User: The target is 2-dehydropantoate 2-reductase from Bacillales.

Target sequence: MKVGIIGGGSIGLLFAYYLNKCFDTTIYTRTDRQACMIGAKGLLFEKNKKQETVQIKAESFFNWNGDEDLTVIAVKQYHLEDVLAQIREKSNRMGSFLFLQNGMGHLKQISNLSAENIYIGSVENGAYKAGDRHVCHTGEGVNRVAVYFEKDRSLIHNFIKPLSDFFPFVMEENYDEMLKKKLVVNAVINPLTAILRVPNGELLANPFYREIFRALFKEISDVLHLKDEHAYYQHLINVCQKTGKNRSSMLKDIEENRKTEVDAILGFLLEEARKENRLAPLLHNYYSLIKGIEYKEVVN

Starting minibinder sequence: GSKKFNFKDLDEDDSASGGSANGWGVVSDPALKLRILISRVARSRALLRRAIRQGASPDDIETAALLRAYSIERLARFLRANA

Predicted complex (target, then binder):
């Protein structure tokens, strides 16, 4: 099986390391520099303070020709439309895709994509990009995958089975519920930790932060019309506790003066609220705070 | 310690060569692709010369040299495929 990975961020590099163990894998990066460094010096993988360098094929995205059996789309939501334009340019090729974007906004963007198979993934593994060719696996979990569109169901099973011992995927019945579950977690934890500059667990340890945490969840639950609110809240608590020492991806983005995924996460929820003329003052305030931090970091 | 060498000029020039503003752009015209590839070879040469002139670290000089070799090989692959 020939596998492509589009995106040289933390998730793309993490997938490159694990998928390269089983498949003929190529990572495609935005820049020539990153592709060249990975190709020439290897991918440096770190887990539990142990390091390993592996050789992997790397190209800049300029060289992507769309000939893989499965292409994993690991770019941030805000880059997705440009990547989709390239996929559509090669539209007569019947390829298969796995989309790993946070949020739910990408579902609309891919709804008219012509492909043999389309899968939606939710990555519950923590990863940190320490350099252009350096990724840390910071939190071990599972990858979840659901069918968006499928002509040949054998592809996903041939992908998952070889990975089962060291990089497991769990098949989910419903991509919408799978993404909602992760969206609730990200929409509470990520903006609050980024604004407060704290690890995840502090949101529950500090009683005043816990009040904010609960209130924000309630507003999100109302916007999403969550059917089993208690189950979603209990899941949110469990993730926050289990990852309590972790710094969220949004906090890391802010600390490194990078664009966040706030539009894909909170922006999506604000648009859902607007469609129903629902007031979402907490979402609006926290969205504006993150945008304000981003504005300062870009200008400076 | 050596100052960290700035590779941004190469990345910025990719944006200026008619690609997408964020570097994921579509380039379907073979003549434009060729012009971009030639430009990347030229800029990678200038980057290497600047790294040497500025006394960049041995690692940064090696990186610039590898970028030039990569740029040349990519142009060669394009020319062979479109001969």
């Amino acid at each position: 099986m020939k596998v492509g990975i589009i995106g040289g961020g933390s998730i793309g590099l993490l997938f490159a390391y694990y998928l390269n163990k089983c498949f003929d894998t190529t990572i495609y990066t935005r820049t020539d520099r990153q592709a060249c460094m990975i190709g020439a010096k290897g991918l440096l993988f770190e887990k539990n303070k142990k390091q390993e360098t592996v050789q992997i094929k790397a190209e800049s995205f300029f060289n992507w020709n769309g000939d893989e059996d499965l292409t994993v789309i690991a770019v941030k939501q805000y880059h997705l439309e440009d990547v989709l334009a390239q996929i559509r340019e090669k539209s007569n090729r019947m390829g298969s895709f796995l989309f790993l974007q946070n949020g739910m906004g990408h579902l609309k963007q891919i709804s008219n994509l012509s492909a043999e198979n389309i899968y939606i993934g939710s990555v519950e593994n923590g990863a940190y990009k320490a350099g252009d060719r350096h990724v840390c696996h910071t939190g071990e979990g599972v990858n979840r995958v659901a069918v968006y569109f499928e002509k040949d169901r054998s592809l996903i099973h041939n992908f998952i089975k070889p990975l089962s011992d060291f990089f497991p995927f769990v098949m989910e019945e419903n991509y919408d519920e799978m993404l909602k579950k992760k969206l609730v977690v990200n929409a509470v934890i990520n903006p609050l930790t980024a604004i407060l500059r704290v690890p995840n667990g502090e949101l529950l340890a500090n009683p005043f932060y816990r009040e904010i945490f609960r209130a924000l969840f309630k507003e999100i639950s109302d916007v999403l019309h969550l059917k089993d609110e208690h189950a979603y809240y209990q899941h949110l608590i469990n993730v926050c506790q289990k990852t309590g020492k972790n710094r969220s991806s949004m906090l890391k983005d802010i600390e490194e003066n990078r664009k966040t995924e706030v539009d894909a996460i909170l922006g999506f929820l604000l648009e859902e609220a607007r469609k129903e003329n629902r007031l979402a003052p907490l979402l609006h305030n926290y969205y504006s705070l993150i945008k304000g931090i981003e504005y300062k970091e870009v200008v400076n | 310690g050596s100052k960290k060498f700035n590779f941004k000029d190469l990345d910025e020039d990719d944006s200026a060569s008619g690609g997408s503003a964020n570097g994921w752009g579509v380039v379907s015209d073979p003549a434009l692709k060729l012009r971009i590839l030639i430009s990347r070879v030229a800029r990678s040469r200038a980057l290497l010369r600047r790294a040497i002139r500025q006394g960049a670290s041995p690692d940064d000089i090696e990186t610039a040299a590898l970028l030039r070799a990569y740029s040349i090989e990519r142009l060669a692959r394009f020319l062979r495929a479109n001969a």

Reply: All structures and binding outcomes here are computational predictions, untested by experiment.

User: What does K8→Q do in the binder?

Reply: K8 sits in a loop, with no lasting target contact. Predicted binding is unchanged. Glutamine makes no steady contact either, and the parent sequence keeps K8.

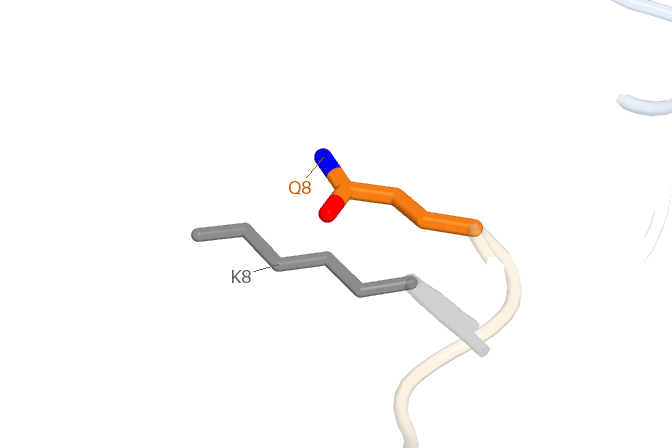
K8→Q with no target residue nearby, in the close-up colours of gray for old side chains, orange for new ones and blue for any target residues. Each close-up shows one of several predicted models, with close polar atoms joined by dashes; the text goes by what most predictions agree on, which may be fewer bonds.

User: And R74→F?

Reply: R74, in helix 3, forms a salt bridge with target D32, hydrogen-bonds to S60 and rests against N63. The substitution gives a predicted loss, so R74 stays. Phenylalanine lies against target E59 and N63 but cannot replace the polar bonds. This acidic patch probably prefers a positive charge.

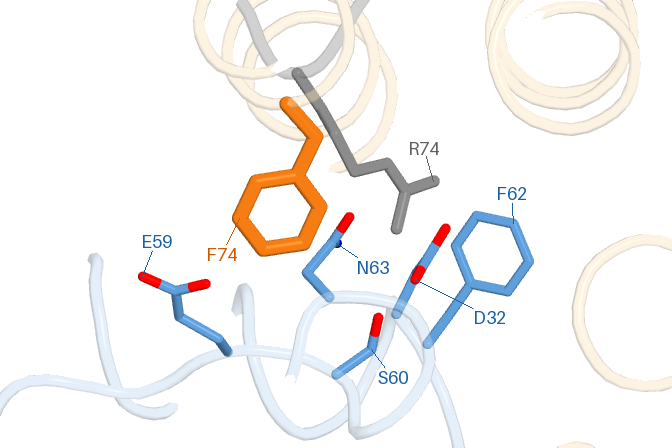
R74→F beside target D32, E59, S60, F62 and N63.

User: What about D11→E?

Reply: D11, in helix 1, touches target T31 and pairs with target R33. Predicted binding is stronger, and E11 enters the parent sequence. Glutamate keeps the T31 contact and trades the salt bridge for a hydrogen bond to the backbone of target D32, despite their like charges. Binder W24 also gains a hydrogen bond to target H79, while binder N22 loses one. The new backbone bond may help, though the pose shifts too.

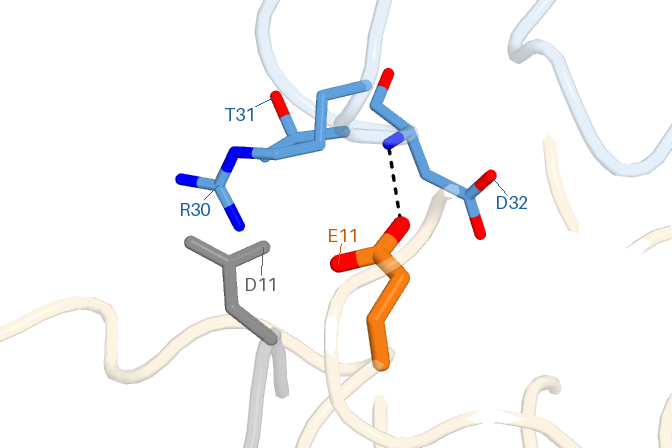
D11→E near target R30, T31 and D32, with the old binder laid onto the new pose.

User: How does Y70→W fare?

Reply: Y70, in helix 3, lies against target D32 and C36 and hydrogen-bonds to E59, N63 and the S60 backbone. This variant is expected to be a stronger binder and becomes the parent sequence. Tryptophan gives up those bonds and spreads over target D32, A35, C36 and E59, while binder R74 switches its salt bridge from D32 to E59. Covering the target helix with a broader ring seems to be worth more than the tyrosine's polar bonds.

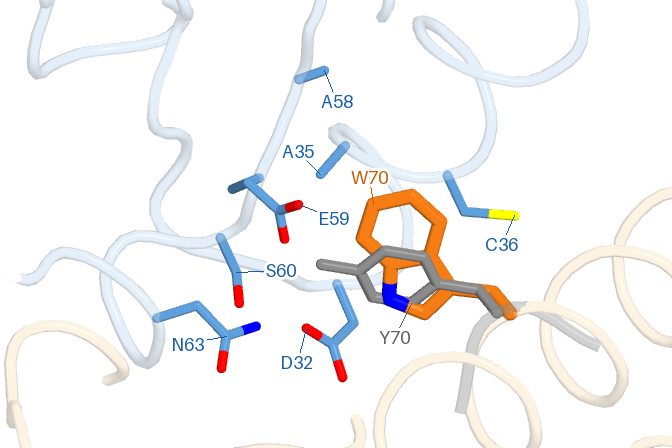
Y70→W among target D32, A35, C36, A58, E59, S60 and N63.

User: What happens with V26→S/V27→P?

Reply: Both are loop residues. V26 touches target F61 and Q86, with a backbone hydrogen bond to Q86, and V27 leans on target F62. The pair is predicted to boost binding, and both are carried forward.

S26 hydrogen-bonds to the backbone of target F61, F62 and W64, and its own backbone bonds to Q86 and K90. P27 stays against F62. The small hydroxyl plausibly satisfies exposed backbone groups, and proline may stiffen the loop, but neither substitution can be credited alone.

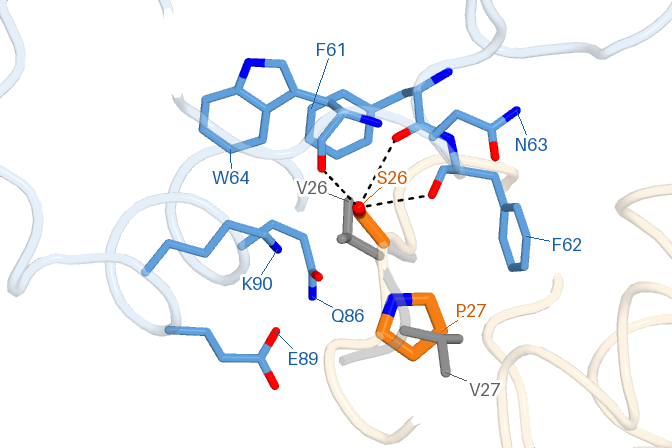
V26→S/V27→P near target F61, F62, N63, W64, Q86, E89 and K90.

User: Does K33→R make a difference?

Reply: K33, in helix 2, lies along target F62. Predicted binding stays level, so lysine remains. Arginine keeps that contact and adds a hydrogen bond to the F62 backbone, while binder D9 loses its salt bridges to target R30 and R33. Either long side chain appears able to cover the F62 ring.

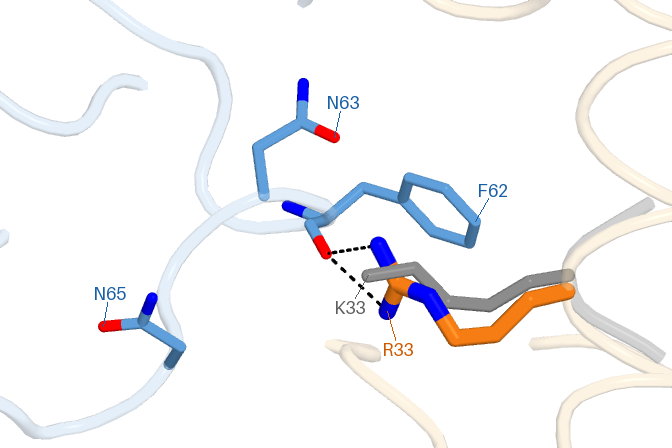
K33→R beside target F62, N63 and N65.

User: What about R74→K?

Reply: In the current parent sequence, R74 pairs with target E59. There is no predicted gain or loss, and R74 is retained. Lysine forms the same salt bridge. Taken with the phenylalanine variant, this suggests that charge matters more here than the particular basic residue.

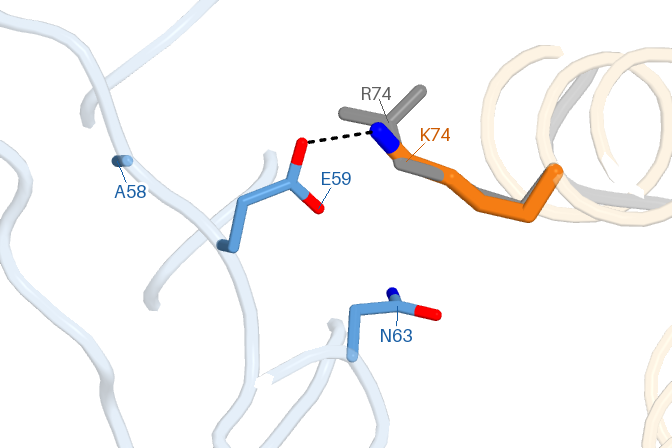
R74→K beside target A58, E59 and N63.

User: And R68→W?

Reply: R68 is in helix 3 and has no steady target partner. Predicted binding is essentially unchanged, and the substitution is dropped. Tryptophan finds no partner either, and a large ring presumably helps only where it can reach the target.

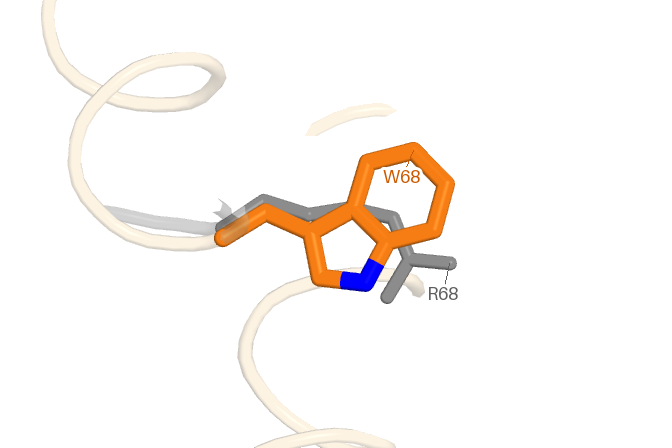
R68→W, with no target residue close enough to draw.

User: What does G25→A do?

Reply: G25, in the loop beside binder W24, only grazes target F61, F62 and Q86. The variant is expected to bind about as well as the parent sequence, which keeps glycine. Alanine is just as peripheral, so its methyl group apparently fills no useful space.

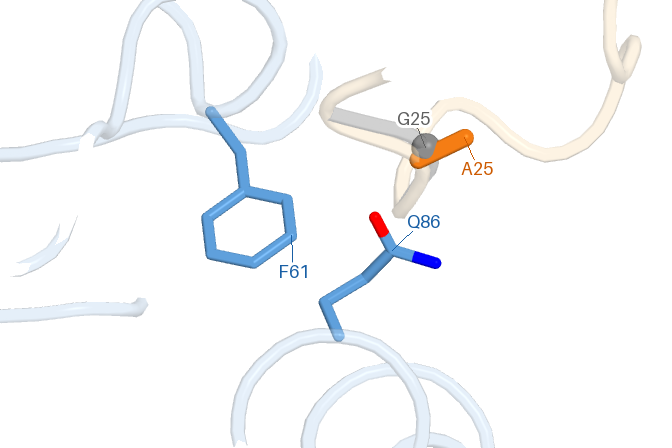
G25→A near target F61 and Q86.

User: How about D9→N?

Reply: D9, a loop residue, forms salt bridges with target R30 and R33 and touches T31. Predicted binding holds steady, and D9 stays. Asparagine keeps the T31 contact but loses both bridges. They seem to contribute little, perhaps because water competes well for surface charges.

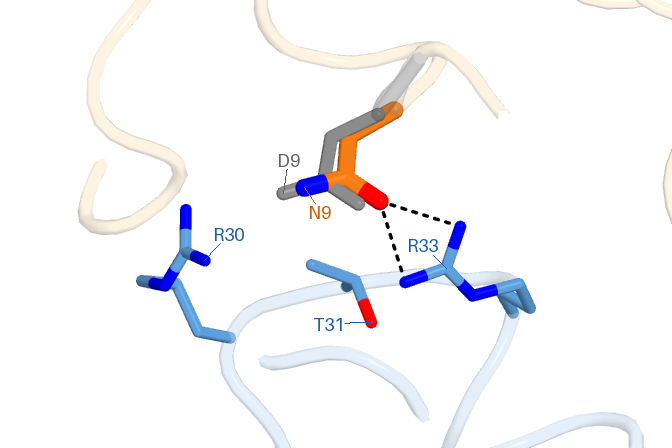
D9→N beside target R30, T31 and R33.

User: What comes of E11→S?

Reply: E11 touches target T31 and bonds to the D32 backbone, close to that residue's negative charge. Predicted binding is unchanged, so the parent sequence keeps E11. Serine preserves both interactions and also rests against D32. The backbone bond, shared by glutamate and serine but absent with aspartate, may count for more than charge.

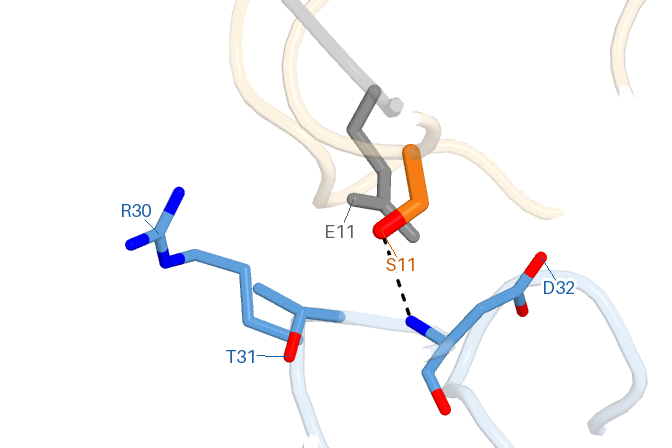
E11→S near target R30, T31 and D32.

User: And G25→S?

Reply: Glycine makes only glancing contact with target F61, F62 and Q86. Serine leaves predicted binding where it is and is not adopted. It skims the same residues without forming a hydrogen bond, probably because it is poorly placed to reach a partner.

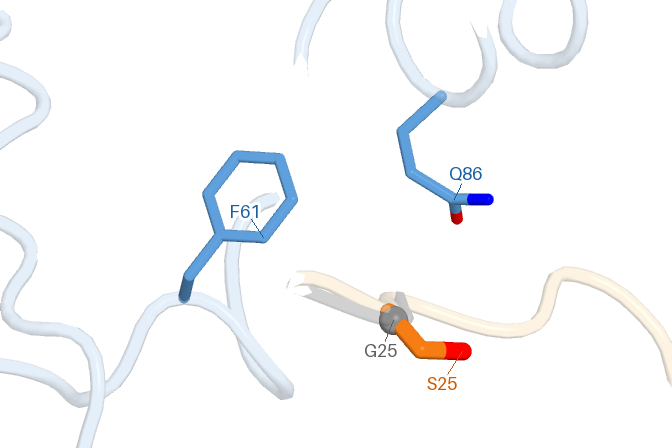
G25→S near target F61 and Q86.

User: What about G25→R?

Reply: This replaces the same lightly touching glycine with a long, charged side chain. Predicted binding is about the same, and G25 remains. Even arginine only brushes target F61, F62 and Q86, suggesting that side chains here point away from the interface.

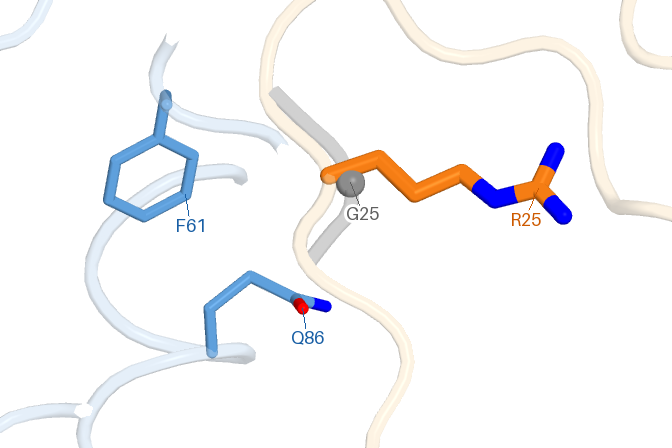
G25→R near target F61 and Q86.

User: What does F7→T do?

Reply: F7, in a loop, rests against target R33. Predicted binding is reduced, so F7 is kept. Threonine makes no lasting contact, and binder D9 loses its hold on target R30, T31 and R33. Those D9 contacts also vanish in variants with no predicted loss, so the likelier cause is removal of the ring, which can lie against an arginine side chain and may steady the loop.

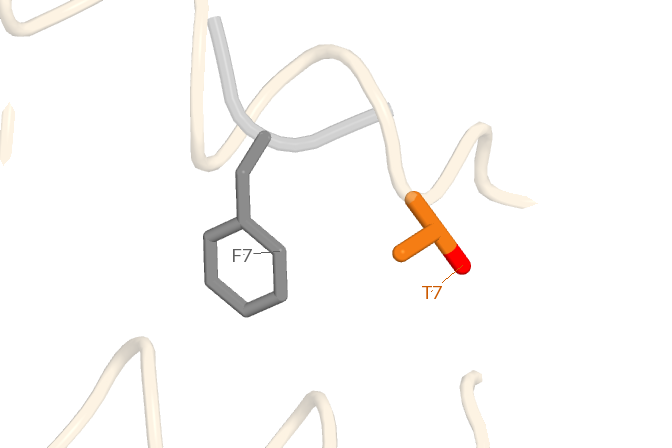
F7→T with the old binder laid onto the new pose and no target residue close enough to draw.

User: Which design is best overall, and what does this target want?

Reply: The best carries D11→E/V26→S/V27→P/Y70→W. It shows a large predicted gain over the start, and its interface is modelled with confidence.

Final sequence: GSKKFNFKDLEEDDSASGGSANGWGSPSDPALKLRILISRVARSRALLRRAIRQGASPDDIETAALLRAWSIERLARFLRANA

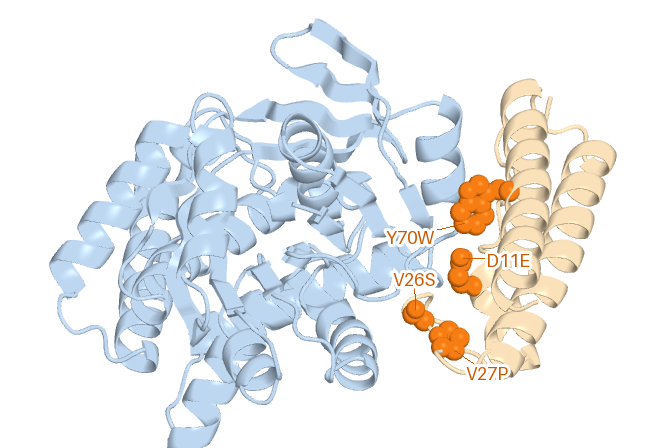
The final complex, with the target pale blue, the binder pale orange and side chains that differ from the start as orange spheres.

The predictions favor aromatic residues at binder positions 7 and 70: phenylalanine against target R33, and tryptophan across target D32, A35 and C36. They favor S26 and P27 together, bonding to the backbone around target F62 and resting on its ring. Position 74 suits arginine or lysine facing target E59, and position 11 suits glutamate or serine bonding to the target D32 backbone.

Binder W24 nestles among target I6, F61, V75, H79 and V83, while binder I36 and L37 join lysine or arginine at position 33 in covering F62. W24, I36 and L37 look important, but only their contacts support that, since none is varied.

The substitutions to avoid are those predicted to diminish binding: trading the ring at position 7 for a small polar side chain, or the charge at 74 for phenylalanine. Positions 8, 9, 25 and 68 tolerate the substitutions tried but offer no predicted gain.